# Reading a Minibinder's Interface with Catechol 2,3-Dioxygenase

A proline sits where a loop meets a strand in bacterial catechol 2,3-dioxygenase, offering a rigid, nonpolar ring beside a neighboring helix. This surface is the target of a 66-residue minibinder. All structures here are computed rather than measured, so read every effect on binding as a prediction.

Target sequence: MISRIDHIVLTVRDIDRAAGFYSAVLGMQVETFAGGRKALHFGTQKINLQTLGQETRNHACIGSGDLCLITDMTPQDLLEHLALRGVSITEGPVAKTGARGPITSIYFNDPDGNLIEVSSYD

Starting binder: MSKALKFIYRQMEEADLTPEQKDEAAAQIMRNYRVEDDGDFSDKQKEFAIIQIKVYVKVVRIREAQ

Modelled complex:
Amino acid sequence: MISRIDHIVLTVRDIDRAAGFYSAVLGMQVETFAGGRKALHFGTQKINLQTLGQETRNHACIGSGDLCLITDMTPQDLLEHLALRGVSITEGPVAKTGARGPITSIYFNDPDGNLIEVSSYD
Amino acid sequence: MSKALKFIYRQMEEADLTPEQKDEAAAQIMRNYRVEDDGDFSDKQKEFAIIQIKVYVKVVRIREAQ
């Protein structure tokens, strides 16, 4: 019945700082909507940003995010891109298994300690 | 020194980096991987380590030109 993920929500300390990071580092497009809420658009998907406690029905913690994003960049080009933007990686490049087969992954943290894996299919 | 670490320094022998930059690059690369008990990289890890060295040198060049 379920076809795909439409969006997820990340819990962050500061919505503007997080949006700036994802825009500058990952090229996501920032949408601002009612109440100063922000979303990050990429491809046909999005990530919504919230502060801790803004949603009372989940048990989110700062830094609890852990997600894998797919890029068409080569691992070498991604490493250069991250290094030039002052982003230190925590692991990779490393071979992993994605939803559709083998991937090469590079890991780093966002400003709130959420774990970001950026991967390419071979 | 481990086989993995020796491999990294060998790849940088001809690189136009200071000794301090070579040490920094080696430390960064070693933190990114878990080597096997024999202290060596797999063939795939060697391939990735070479890429990381190329990236390090290129980024140094770009920053020196700025």

The proline is target P93, and binder residues Y33, F48 and Q52 gather around it. The binder's second helix meets the target loop, while its third runs along the target helix from Q76 to L84. Each trial changes the running best, initially the starting binder.

## 1. I51→V and Q52→E

What happens to binding with I51→V and Q52→E?

Prediction: It likely falls sharply.

In the binder's third helix, I51 rests against target Q76 and Q52 against target P93. The variant has no reliable bound arrangement. A negative charge beside the proline ring may be costly, though the two changes cannot be separated.

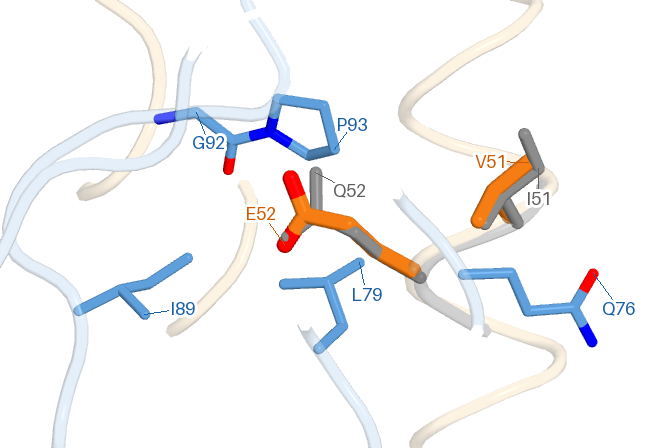
Q52→E and I51→V near target Q76 and P93, with old side chains gray, new ones orange and target residues blue. Throughout, dashed lines are the polar contacts of just the one model drawn; the discussion ignores those that don't recur across predictions.

## 2. I51→T and Q52→V

Is binding diminished by I51→T and Q52→V?

Prediction: No, it stays about the same.

Binder T51 still meets target Q76, and V52 still meets target P93. Smaller, branched side chains apparently suffice for both contacts. Neither change is kept.

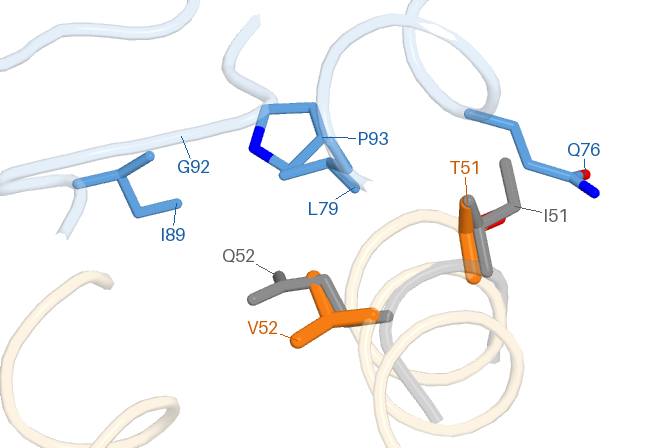
Q52→V and I51→T beside target Q76, L79 and P93.

## 3. Q52→N and V55→M

Are Q52→N and V55→M together positive, negative or null for affinity?

Prediction: Strongly negative, most likely.

Binder V55 nestles among target Q76, L79 and E80, while Q52 touches target P93. The variant cannot be placed with confidence. Longer methionine may crowd the target helix, shorter asparagine may serve the proline poorly, or both.

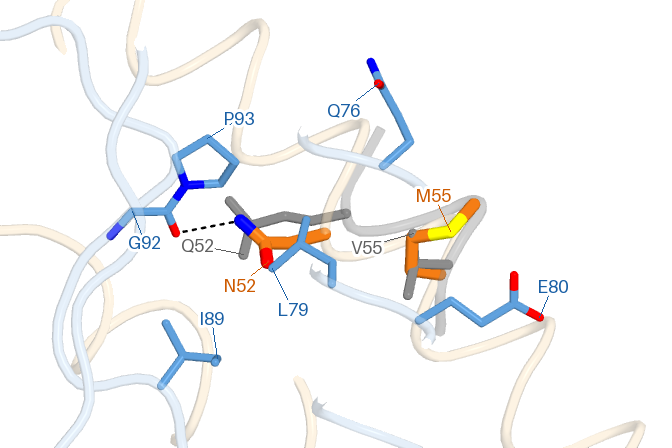
V55→M and Q52→N among target Q76, L79, E80 and P93.

## 4. Y33→F and R34→G

Should we worry that Y33→F and R34→G might wreck binding?

Prediction: No, they seem to leave it alone.

Binder Y33, in the second helix, lies against target G92 and P93 and hydrogen-bonds to the proline's backbone. Phenylalanine, lacking the hydroxyl, loses that bond and only grazes P93. Binder loop position 34 makes no lasting contact either way. The hydrogen bond appears dispensable, and the starting binder remains the running best.

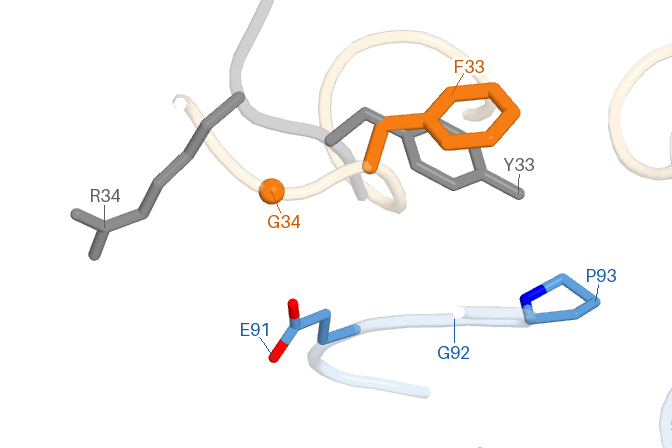
Y33→F and R34→G near target E91, G92 and P93.

## 5. R31→W and I62→V

How does the variant with R31→W and I62→V bind compared with the running best?

Prediction: Much more weakly.

Binder R31, in the second helix, only brushes target T90, and I62, in the third, leans on target L84. No dependable complex emerges after the changes. Valine may weaken the nonpolar contact, or bulky tryptophan may fit badly near the loop.

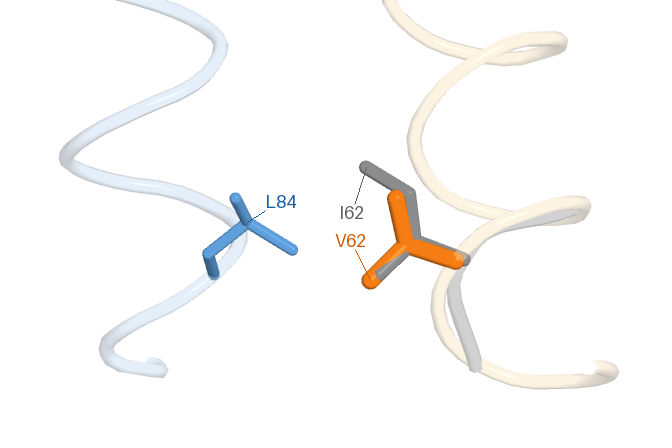
I62→V beside target L84.

## 6. I8→L and Q52→L

What happens to binding with I8→L and Q52→L?

Prediction: It likely goes up.

Binder L52 keeps glutamine's contact with target P93 and also reaches target L79, plausibly bridging two nonpolar surfaces. Binder N32 gains contact with target E91. Position 8, in the binder's first helix, has no steady target contact before or after, though an indirect effect is possible. Both changes enter the running best.

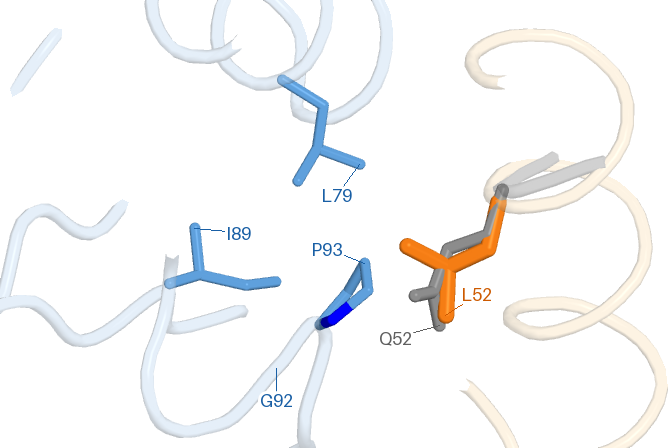
Q52→L near target L79 and P93.

## 7. N32→V and K58→I

Is binding diminished by N32→V and K58→I?

Prediction: Yes, greatly.

Binder N32 touches target E91 and G92 and hydrogen-bonds to the glycine's backbone. On the binder's third helix, K58 forms a salt bridge with target E80. The variant finds no convincing placement, perhaps because neither new side chain can satisfy a polar partner.

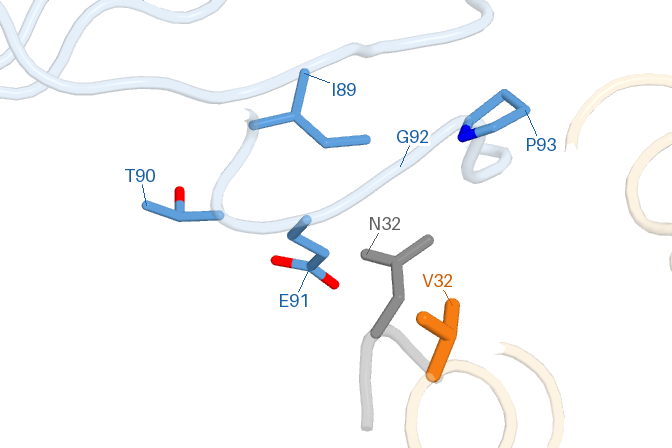
N32→V along the target loop from I89 to P93.

## 8. Y33→L and L52→Q

Would you rate Y33→L with L52→Q as positive, negative or null for affinity?

Prediction: Strongly positive, most likely.

Binder L33 holds target P93 but gives up tyrosine's hydrogen bond and its contact with target G92. The restored Q52 touches P93 without reaching target L79.

Their neighbors adjust. Binder N32 trades target E91 for I89, and its bond to target G92 now runs backbone to backbone, while binder R34 settles against E91. Smaller leucine may let this stretch fit the target loop more closely, although its effect is not isolated. This variant becomes the running best, carrying I8→L and Y33→L.

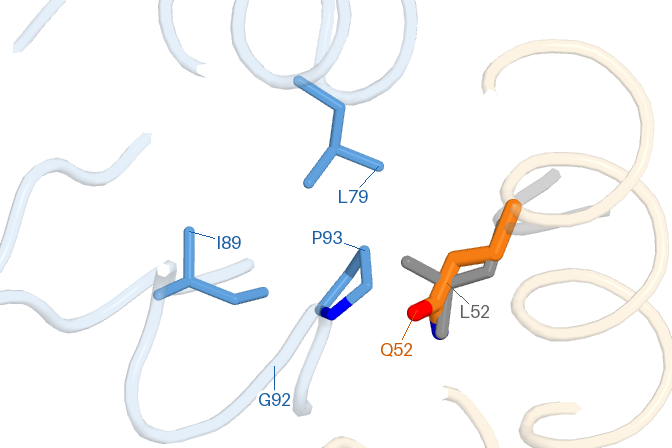
L52→Q near target L79, I89 and P93.

## 9. N32→K and F48→I

Is there reason to fear for binding with N32→K and F48→I?

Prediction: Yes, it is expected to worsen severely.

Binder F48, in the third helix, spreads its ring across target P93, V94 and T104, while N32 meets target I89 and G92. The variant has no trustworthy pose. Isoleucine may cover too little of the ring's patch, and lysine may disturb the fit at the loop.

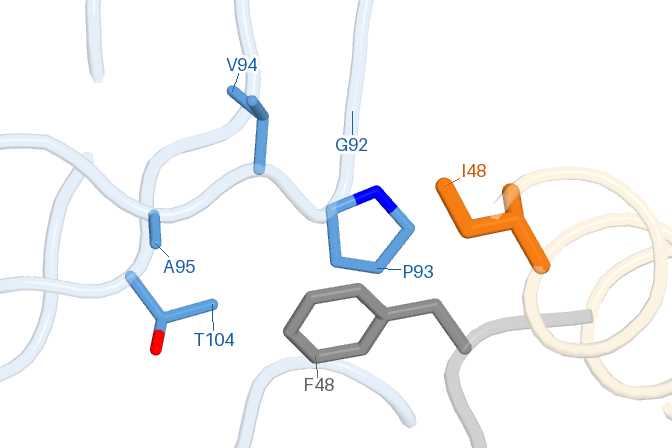
F48→I facing target G92, P93, V94 and T104.

## 10. R34→S and F48→E

How does binding with R34→S and F48→E compare with the running best?

Prediction: It is far weaker.

In the running best, binder R34 lies against target E91 and hydrogen-bonds to the backbone of target T90. Serine may be too short for that, while glutamate brings a charge to the patch that binder F48 covers. With no reliable complex, both explanations remain inferences.

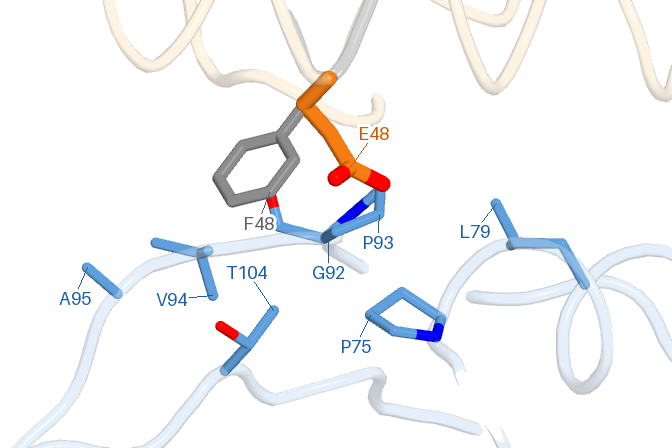
F48→E, with the variant laid onto the earlier design's pose, near target P93, V94 and T104.

## 11. F48→I and V59→E

What becomes of binding with F48→I and V59→E?

Prediction: It likely drops steeply.

Binder V59, in the third helix, sits against target A83 and L84, whose side chains offer nothing to balance a charge. The binder also loses its ring over target P93. Either could explain why the variant lacks a credible bound position.

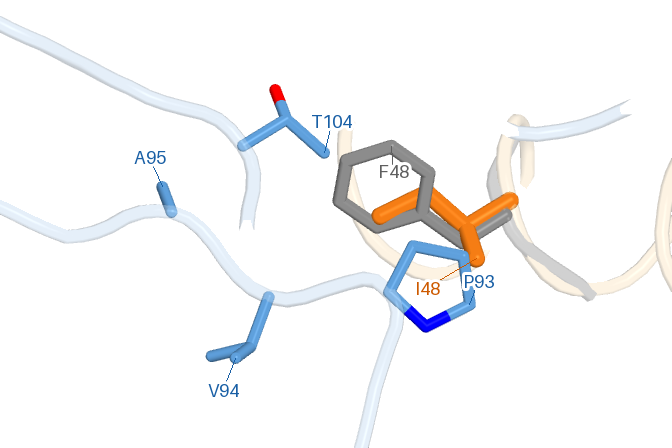
F48→I, with the variant overlaid on the earlier design's pose, beside target P93, V94 and T104.

## 12. I51→W and R63→L

Do I51→W and R63→L diminish binding?

Prediction: Yes, by a wide margin.

Binder I51 contacts target Q76, and R63, late in the third helix, hydrogen-bonds to the backbone of target A83. The variant's placement is uncertain. Tryptophan may be too large for its space, and a leucine side chain cannot donate a hydrogen bond.

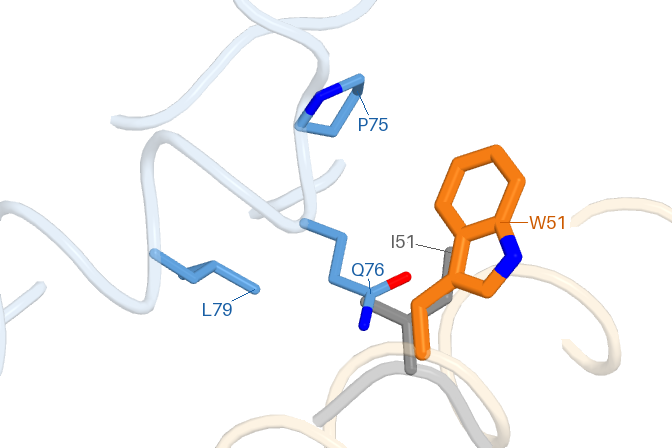
I51→W beside target P75, Q76 and L79.

## 13. Q52→I and R63→L

Is Q52→I with R63→L positive, negative or null for affinity?

Prediction: Null, most likely.

Binder I52 retains the contact with target P93. Binder L63 loses the bond to target A83 and merely skims target L84. That loss appears affordable, which points toward I51→W as the trouble in trial 12. The running best stands.

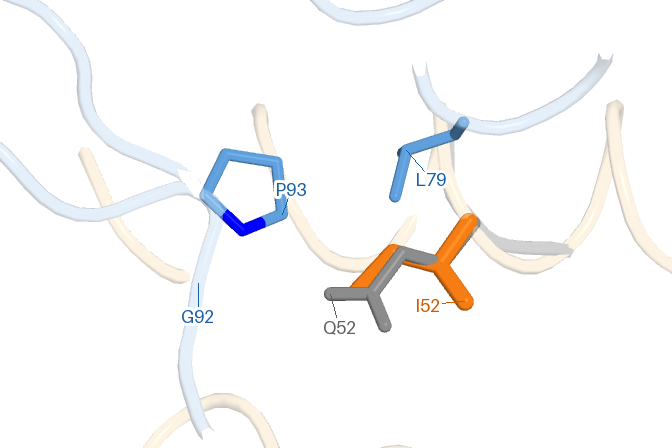
Q52→I near target L79, G92 and P93.

## 14. F48→V and V59→L

Should F48→V and V59→L make us anxious about binding?

Prediction: Yes, it should get much worse.

Valine offers target P93, V94 and T104 far less surface than phenylalanine does, while leucine adds bulk near target A83 and L84. No well-defined complex results. Every replacement of binder F48 fares badly, suggesting that the ring matters, though each comes with a second change.

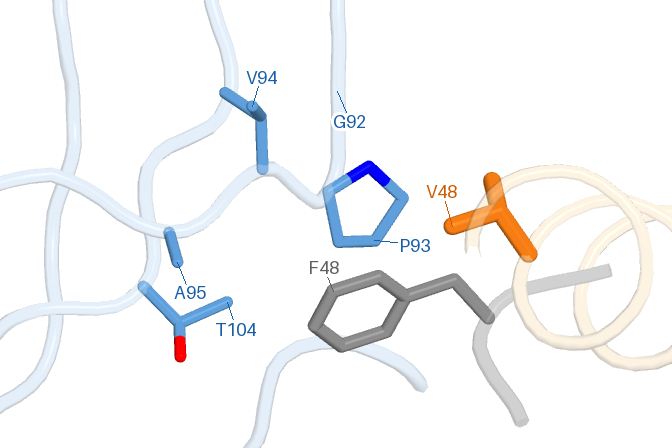
F48→V facing target P93, V94 and T104.

## 15. R34→K and K58→N

Against the running best, how does the variant with R34→K and K58→N bind?

Prediction: About equally well.

Binder K34 reproduces arginine's contacts with target T90 and E91. Binder N58 replaces the salt bridge to target E80 with a hydrogen bond, so a neutral polar partner may be enough. Neither change is carried forward.

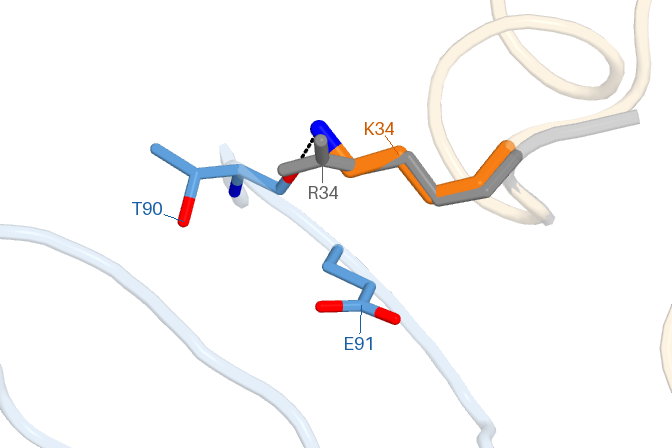
R34→K beside target T90 and E91.

## 16. I51→Q and R63→M

What happens to binding with I51→Q and R63→M?

Prediction: It likely goes far down.

Binder Q51 scarcely reaches target Q76, where isoleucine makes steady contact. Binder M63 exchanges the bond to target A83 for contact with target L84. Since trial 13 tolerates losing that bond, poorer packing at binder position 51 is the likelier cause.

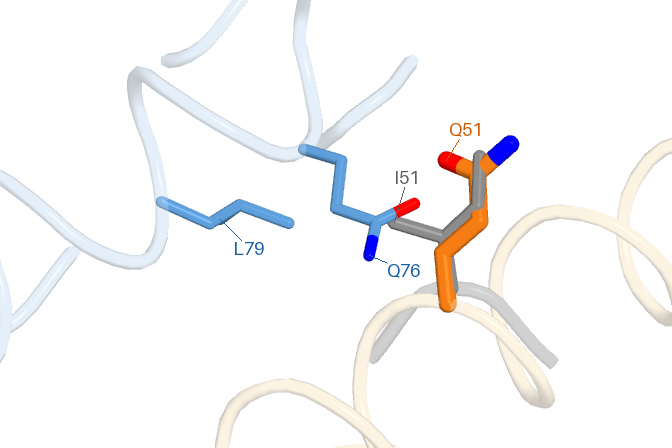
I51→Q near target Q76 and L79.

## What this target wants

The best design overall comes from trial 8. It differs from the start by I8→L and Y33→L, has a confidently modeled interface, and is predicted to bind far better.

Final binder: MSKALKFLYRQMEEADLTPEQKDEAAAQIMRNLRVEDDGDFSDKQKEFAIIQIKVYVKVVRIREAQ

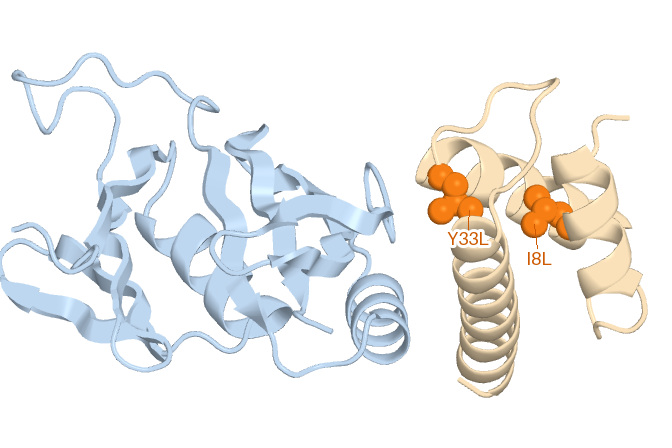
The final complex, with the target pale blue, the binder pale orange and the side chains from I8→L and Y33→L as orange spheres.

Around target P93, the predictions favor a binder with an aromatic ring at 48 and leucine at 33. Binder position 52 accepts glutamine, valine, leucine or isoleucine. Along the target loop, the favored arrangement pairs binder N32 backbone to backbone with target G92 and puts arginine or lysine at binder position 34, beside target T90 and E91.

Along the target helix, the predictions favor compact, branched binder side chains: isoleucine or threonine at 51, valine at 55 and 59, and isoleucine at 62. Binder position 58 seems to need a polar partner for target E80, while 63 can apparently spare its hydrogen bond.

Because the changes come in pairs, the cautions are inferences too. The predictions favor a binder that avoids losing the ring at 48, placing glutamate at 52 or 59, or putting long or bulky side chains at 51 and 55.